The surface this nanobody covered was a mostly helical, glutamate-rich patch with exposed hydrophobic side chains among the charges. It belonged to a Rubritalea protein annotated as a phosphopantetheine attachment site, and the sequence here may be just one domain of it.

Target: MKLDRAGDETRMLGMGLDGVELIMAVEEEFGVSLDDAEVASLRTPRDLTAVVWKKLEACHDREGEWTQERVRQVIRQIIREQLGVKDFSDDAEFVRDLGVD

Starting nanobody: QVQLVESGGGLVQAGGSLTLSCVASGRTFSTLAMGWFRQAPGKEREFVAAISRLGLNTNYADSVKGRFTISRDDAKNTVYLQMNSLKPEETAVYYCAANKRGIGLRIVEAYDYWGQGTQVTVSS

Co-folded model of the target and the binder:
Amino acid sequence: MKLDRAGDETRMLGMGLDGVELIMAVEEEFGVSLDDAEVASLRTPRDLTAVVWKKLEACHDREGEWTQERVRQVIRQIIREQLGVKDFSDDAEFVRDLGVD
Amino acid sequence: QVQLVESGGGLVQAGGSLTLSCVASGRTFSTLAMGWFRQAPGKEREFVAAISRLGLNTNYADSVKGRFTISRDDAKNTVYLQMNSLKPEETAVYYCAANKRGIGLRIVEAYDYWGQGTQVTVSS
Repeated sequence: MKLDRAGDETRMLGMGLDGVELIMAVEEEFGVSLDDAEVASLRTPRDLTAVVWKKLEACHDREGEWTQERVRQVIRQIIREQLGVKDFSDDAEFVRDLGVD
Repeated sequence: QVQLVESGGGLVQAGGSLTLSCVASGRTFSTLAMGWFRQAPGKEREFVAAISRLGLNTNYADSVKGRFTISRDDAKNTVYLQMNSLKPEETAVYYCAANKRGIGLRIVEAYDYWGQGTQVTVSS
């Protein structure tokens, strides 16, 4: 699956390739696909958790596999590894506070 | 720098089973997605199986789905490939590979570190 989102900054509220790669890493780990509309409004880890949770909640063949808190914890781990950040609020902004460009 | 060392290859009759192991050293294993690739003589290296950085998702080439299982043990810094119901056309050098970014797990070019390979020979 190729990265077709390179250079499309308007879809990610100013997040460049780093933001696209973060989204793809989340998709790879959870086995989900996030569409452009879902990605376009993501600004914070809380937003990302909510979108992923909603996507997993809709998957009936995966019922009971996840809780929202488990999704949050995994999302935070992906962010730490992908962006090299340690401590951040769920309300920290990817672009302004976490260095995503 | 990551070093990857494969083991478990050998000669097996068609229909048989083998387990490949790959031990990683040199950086934190849990930060790496892991894959297995194979290359038969005169052919290009092809994707076999991959496991995500946190182990929550696995991917398989269609030709091995249902017969091969990838797994990881982070405490031992080891990734495994269980191969069942082996076919002669699966004779190849099998390579362990590590992917730092955790994306593009089916793509050879996305992998940053490679082992030396282990020969698997399936006799008819």

All structures and binding outcomes below were computed, and none was measured. Numbering runs sequentially along each chain rather than by an antibody scheme, and residues belong to the binder unless marked as the target's.

## Variant 1: position 52

This variant had glycine in place of Ser52, a CDR2 residue that lay against the target's Glu29 and hydrogen-bonded to it. Edited this way, the binder was predicted to bind far less strongly than the starting design, which remained the running best. No reliable pose emerged. Losing the hydroxyl probably deprived the glutamate of a partner, and glycine may also have loosened the loop.

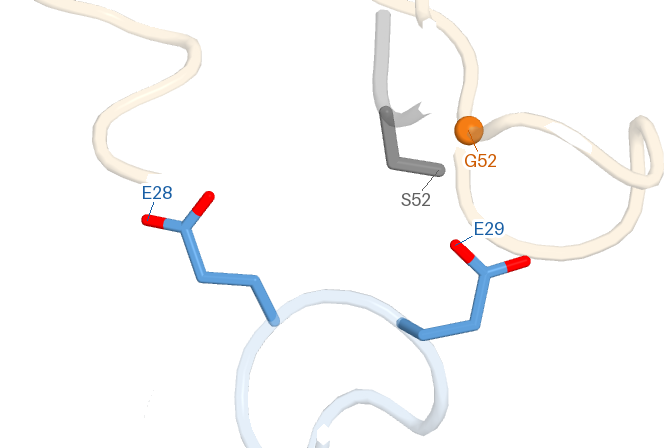
Glycine in place of Ser52, with the old side chain gray, the new residue orange and the target's Glu28 and Glu29 blue. Only one of the repeated predictions is pictured each time, with dashes for its possible hydrogen bonds; only those that persist from model to model count as bonds in the text.

## Variant 2: position 104

Asparagine went in place of Gly104, a CDR3 residue that only grazed the target's Glu28. Predicted binding went up, and this became the running best. Asn104 just brushed the target's Met24 and Glu28, but new hydrogen bonds ran from Asn59 to the target's Glu28 and from the Arg101 backbone to the target's Gln82. The benefit may have been indirect, through a less flexible CDR3.

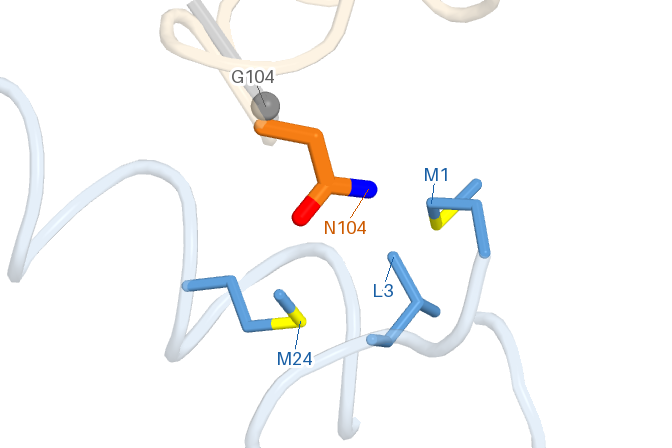
Asparagine in place of Gly104, with the target's Met1, Leu3 and Met24.

## Variant 3: position 105

The change was tyrosine in place of Leu105, which rested on the target's Glu28 from CDR3. It rendered the modelled binder far less potent than the running best. Tyrosine kept that contact, but Arg53 lost its salt bridge to the target's Glu81, and Gly55 and Asn59 lost hydrogen bonds to the target's Glu29 and Glu28, respectively. The larger ring plausibly pushed CDR2 out of position.

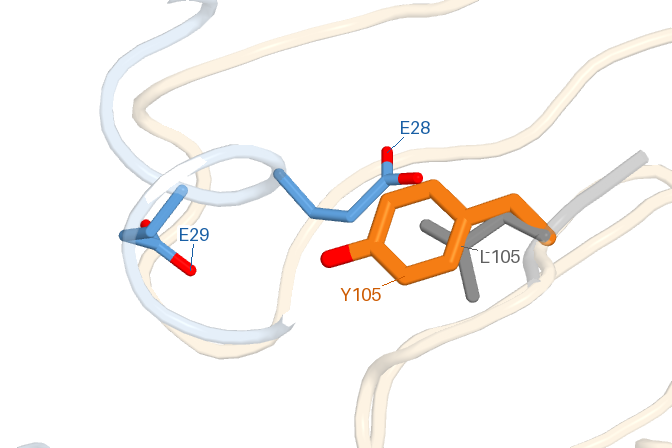
Tyrosine in place of Leu105, with the target's Glu28 and Glu29.

## Variant 4: positions 52, 54 and 55

CDR2 received arginine in place of Ser52, histidine in place of Leu54 and alanine in place of Gly55. Each original residue hydrogen-bonded to the target's Glu29, the latter two through their backbones, and Leu54 also touched the target's Gln77. Predicted engagement faded sharply, with no dependable pose. Crowding around the glutamate seemed likely, though no single change could be blamed.

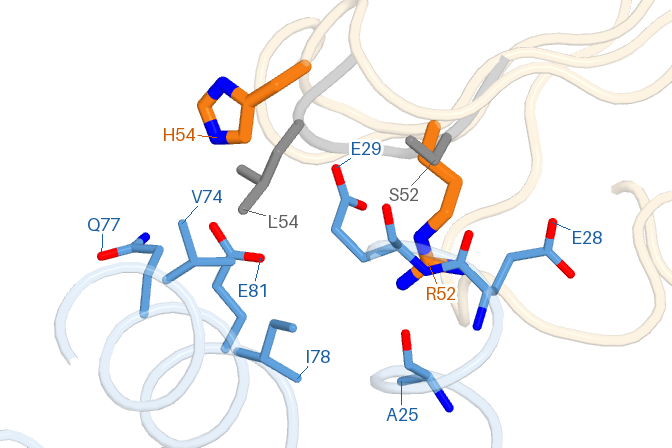
Histidine in place of Leu54 and arginine in place of Ser52, laid onto the earlier design's pose, with the target's Glu29, Val74 and Gln77.

## Variant 5: positions 52 and 59

Tyrosine went in place of Ser52 and aspartate in place of Asn59, the CDR2 hydrogen-bond partners of the target's Glu29 and Glu28, respectively. Computed binding came out far weaker than for the running best, and the binder could not be placed with confidence. Tyrosine may have been too bulky, while aspartate would have pointed a negative charge at a glutamate.

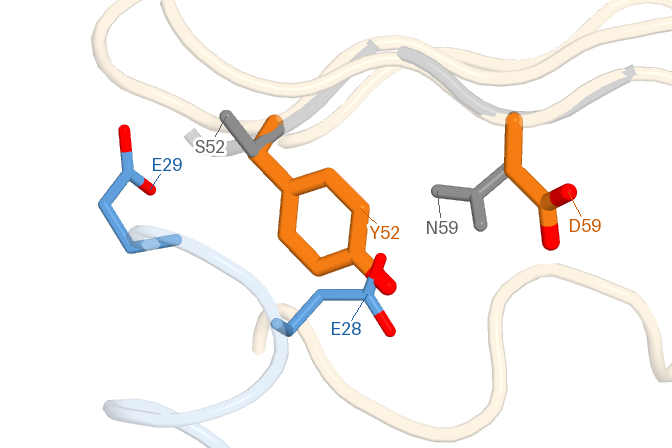
Tyrosine in place of Ser52 and aspartate in place of Asn59, with the target's Glu28 and Glu29.

## Variant 6: positions 57 and 101

This variant paired serine in place of Asn57 with tryptophan in place of Arg101. Asn57, in CDR2, hydrogen-bonded to the target's Glu28 backbone and touched its Glu29. Arg101, in CDR3, made a salt bridge to the target's Glu21 and a backbone hydrogen bond to its Gln82.

The predicted consequence was much worse binding. Serine preserved the asparagine's contacts, whereas tryptophan merely skimmed the target's Gln82, and Ile103 came away from the target's Glu21. That pointed to the lost arginine, although neither change was tried alone.

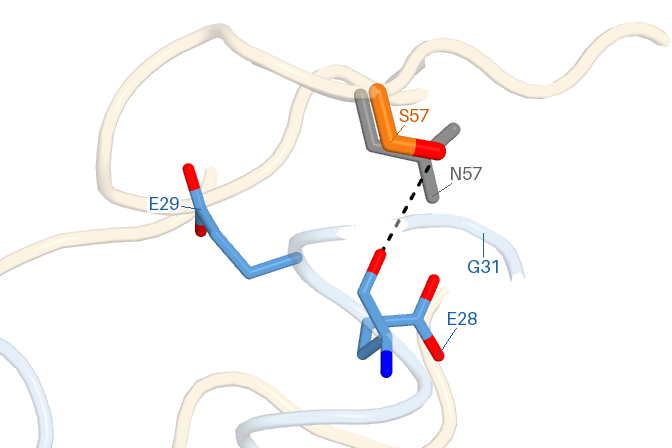
Serine in place of Asn57, with the target's Glu28, Glu29 and Gly31.

## Variant 7: positions 103 and 105

CDR3 received phenylalanine in place of Ile103, which lay across the target's Glu21, Met24 and Ala25, and arginine in place of Leu105, which leaned on the target's Glu28. So edited, the binder was expected to bind far less strongly. There was no trustworthy pose to inspect, but either larger side chain could have fitted poorly against this helix.

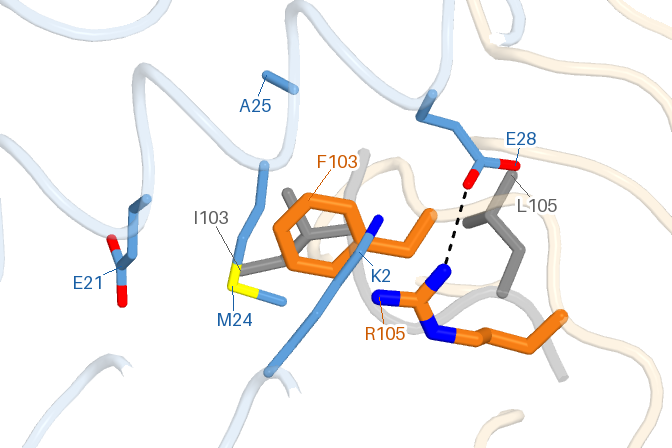
Phenylalanine in place of Ile103 and arginine in place of Leu105, with the target's Glu21, Met24, Ala25 and Glu28.

## Variant 8: positions 54 and 104

Phenylalanine went in place of Leu54, which touched the target's Glu29 and Gln77, and arginine in place of Asn104, which brushed the target's Met24 and Glu28. Predicted binding went up, and both changes were carried forward.

Phe54 kept the leucine's contacts and also reached the target's Val74 and Ile78, while Arg104 stayed peripheral. The Arg53 salt bridge and the Arg101 backbone hydrogen bond disappeared. Covering more hydrophobic surface may have outweighed those losses, though extra positive charge near an acidic target could also have helped.

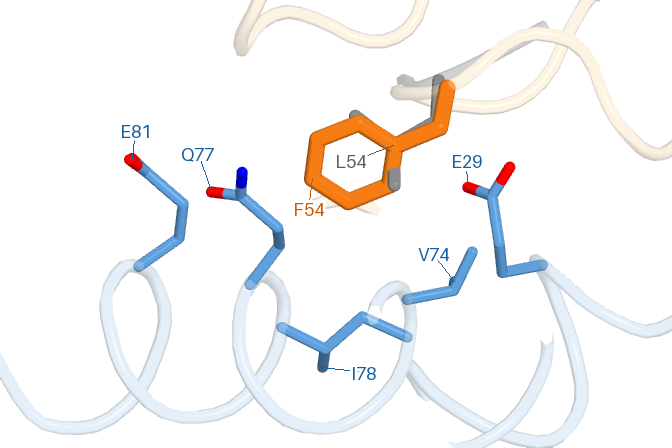
Phenylalanine in place of Leu54, with the target's Glu29, Val74, Gln77 and Ile78.

## Variant 9: positions 52, 54 and 105

The changes were leucine in place of Ser52, leucine in place of Phe54 and glutamine in place of Leu105. Between them, the old residues touched the target's Glu28, Glu29, Val74, Gln77 and Ile78. The combination left the modelled binder far less potent than the running best, with its pose uncertain. Leu54 had been tolerated earlier, so the missing hydroxyl at 52 or the polar residue at 105 seemed likelier causes.

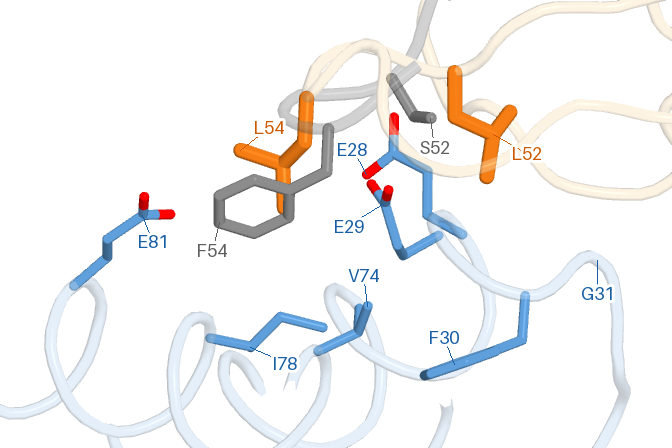
Leucine in place of both Phe54 and Ser52, with the target's Glu28, Glu29, Val74 and Ile78.

## Variant 10: positions 31 and 56

Isoleucine went in place of both Thr31 and Leu56. Thr31, in CDR1, touched the target's Glu81. Leu56, in CDR2, bonded through its backbone to the target's Glu29 and rested on the target's Trp66 and Val74.

Predicted engagement remained about steady, and neither change was kept. The old contacts survived, Ile56 also met the target's Phe30, and Asn57 gained a backbone-to-backbone hydrogen bond with the target's Glu29. These additions apparently brought little net benefit.

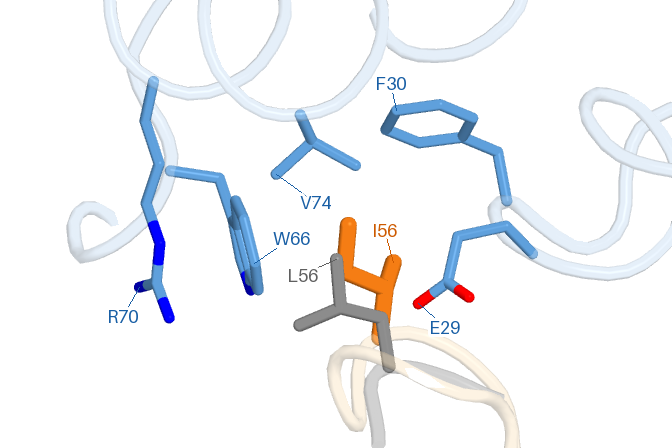
Isoleucine in place of Leu56, with the target's Glu29, Phe30, Trp66 and Val74.

## Variant 11: positions 56 and 105

Here isoleucine went in place of both Leu56, which touched the target's Glu29, Trp66 and Val74, and Leu105, which touched its Glu28. Computed binding came out weaker than for the running best.

The CDR2 contacts gained in variant 10 reappeared, along with a hydrogen bond from the Ile56 backbone to the target's Arg62, and Ile105 still met the target's Glu28. The contacts therefore did not explain the decline. Comparison with variant 10 hinted that position 105 was sensitive to side-chain branching.

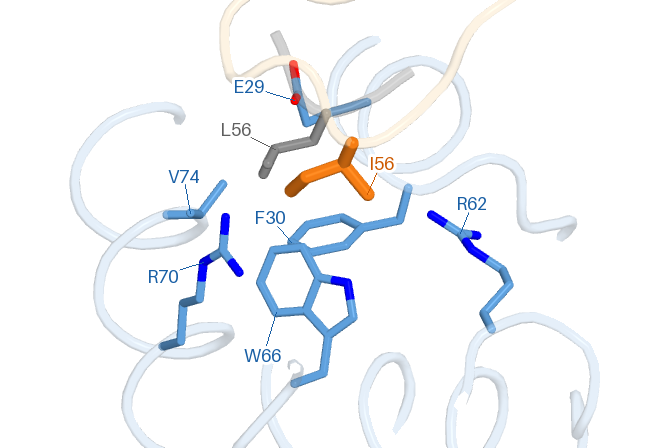
Isoleucine in place of Leu56, with the target's Glu29, Phe30, Arg62 and Trp66.

## Variant 12: positions 31 and 103

This variant had glycine in place of Thr31, which rested on the target's Glu81, and leucine in place of Ile103, which covered the target's Glu21, Met24 and Ala25. The predicted result was much worse binding.

Gly31 scarcely reached the target's Glu81, Leu103 lost the target's Glu21, and Asn59 lost its hydrogen bond. Arg53 regained its salt bridge and Leu56 picked up the target's Phe30 and Arg62, but poorer packing at either changed position may have mattered more.

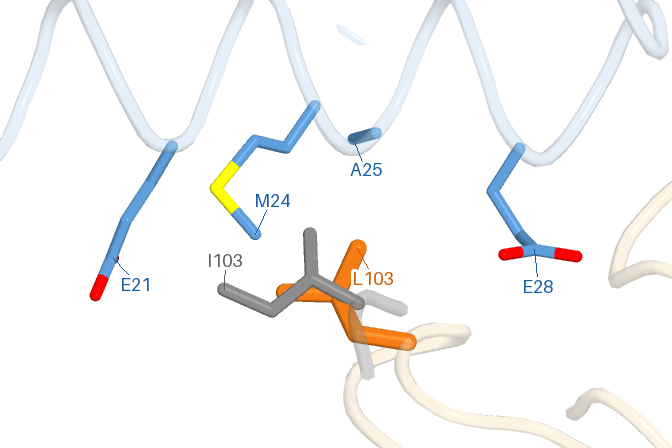
Leucine in place of Ile103, with the target's Glu21, Met24, Ala25 and Glu28.

## Variant 13: positions 55, 56 and 103

Serine went in place of Gly55, glycine in place of Leu56 and valine in place of Ile103. Both old CDR2 residues made backbone hydrogen bonds to the target's Glu29, and Leu56 also touched its Trp66 and Val74. Ile103 lay on the target's Glu21, Met24 and Ala25.

With these changes the binder was predicted to bind more strongly, and it became the running best. Ser55 hydrogen-bonded to the side chain and backbone of the target's Glu29 and took over the contact with its Trp66, while Gly56 nearly left the interface. Val103 kept the isoleucine's partners. Arg101 gained hydrogen bonds to the target's Glu81 and Gln82, although Asn59 lost its bond. Fuller hydrogen bonding was a plausible reason, but the changes were never separated.

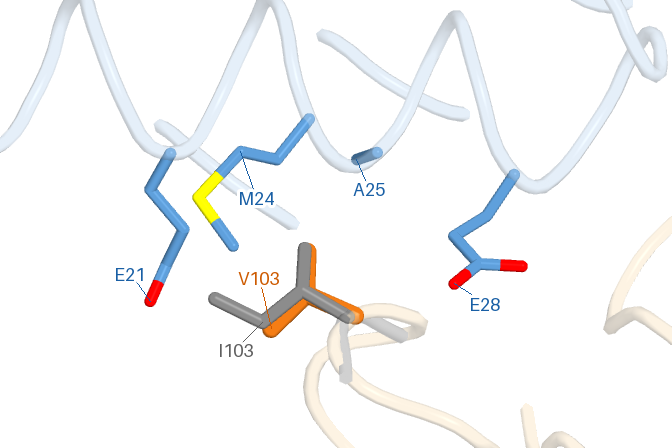
Valine in place of Ile103, with the target's Glu21, Met24, Ala25 and Glu28.

## Variant 14: position 54

The change was lysine in place of Phe54, which sat against the target's Glu29, Val74, Gln77 and Ile78. Predicted binding went down steeply, and no convincing pose remained. Although the target was acidic overall, this spot was partly hydrophobic, and burying a charge there was probably costly.

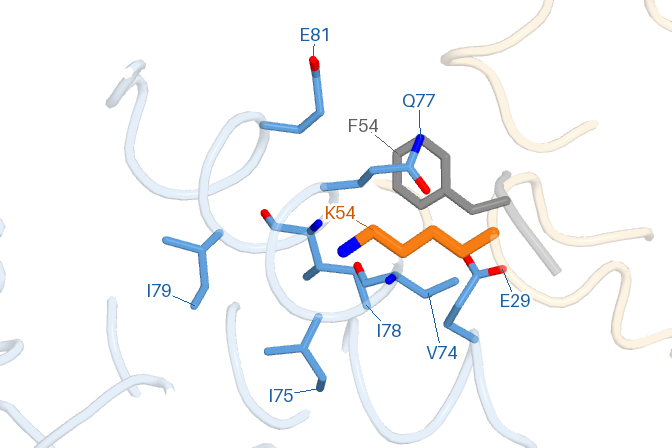
Lysine in place of Phe54, laid onto the earlier design's pose, with the target's Glu29, Val74, Gln77 and Ile78.

## Variant 15: position 52

Lysine went in place of Ser52, which still hydrogen-bonded to the target's Glu29. This rendered the modelled binder far less potent than the running best. Lysine formed a salt bridge with the target's Glu63 and a hydrogen bond to its Glu28 backbone, but no longer bonded to its Glu29. Asn57 and Arg101 lost hydrogen bonds too. The long side chain seemed to overshoot the partner that serine had fitted.

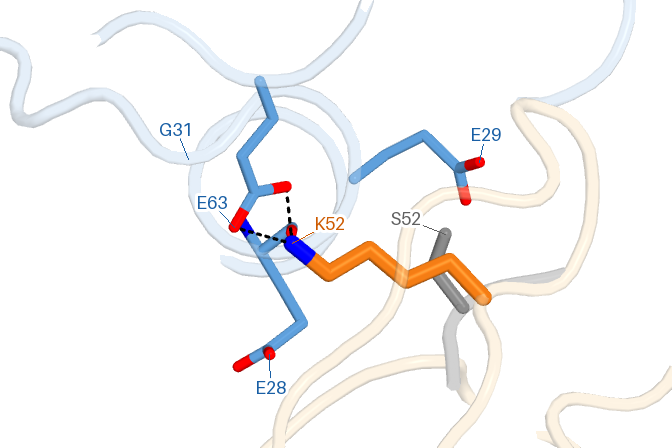
Lysine in place of Ser52, with the target's Glu28, Glu29, Gly31 and Glu63.

## Variant 16: positions 53 and 57

CDR2 received tryptophan in place of Arg53 and tyrosine in place of Asn57. The old side chains hydrogen-bonded to the target's Gln82 and Glu28 backbone, respectively. Predicted engagement faded relative to the running best.

Trp53 lay on the target's Ile78, Glu81 and Gln82, and Tyr57 on its Phe30, Gly31 and Arg62, but neither kept the old side-chain bond. Arg101's bonding shifted, and the Arg104 and Leu105 backbones bonded to the target's Glu28. The added packing apparently did not repay the lost polar contacts.

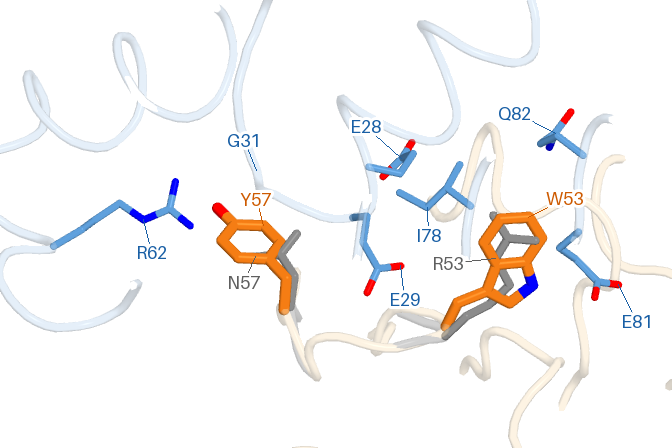
Tryptophan in place of Arg53 and tyrosine in place of Asn57, with the target's Gly31, Arg62, Ile78, Glu81 and Gln82.

## The overall best

Variant 13 was the best design, predicted to bind far more strongly than the start and with a confidently modelled interface. It carried Phe54, Ser55, Gly56, Val103 and Arg104.

Final nanobody: QVQLVESGGGLVQAGGSLTLSCVASGRTFSTLAMGWFRQAPGKEREFVAAISRFSGNTNYADSVKGRFTISRDDAKNTVYLQMNSLKPEETAVYYCAANKRGVRLRIVEAYDYWGQGTQVTVSS

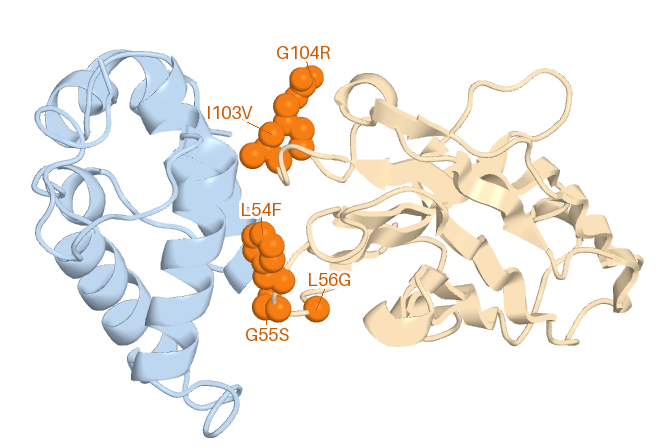
The final complex, with the target pale blue, the binder pale orange and side chains that differ from the start as orange spheres.

The predictions favored a CDR2 that cradled the target's Glu29 with backbone hydrogen bonds and small hydroxyl side chains, as at Ser52 and Ser55. Every variant that replaced Ser52 fared far worse. Position 54 suited a hydrophobic residue, with phenylalanine reaching the target's Val74 and Ile78, while Arg53 and Asn57 supplied flanking hydrogen bonds.

In CDR3, the favored designs had Arg101 paired with the target's Glu21, valine or isoleucine at 103 over the target's Met24 and Ala25, and Leu105 against the target's Glu28. Position 104 did better with asparagine than glycine and also accepted arginine. Several of these preferences came from combined changes and remained tentative.

The predictions argued against bulk at 52, an aromatic ring at 105 and, less certainly, a ring at 103 or an acid at 59. They also argued against adding positive charge simply because the target was acidic: lysine was a poor substitute for both the hydroxyl at 52 and the hydrophobic ring at 54.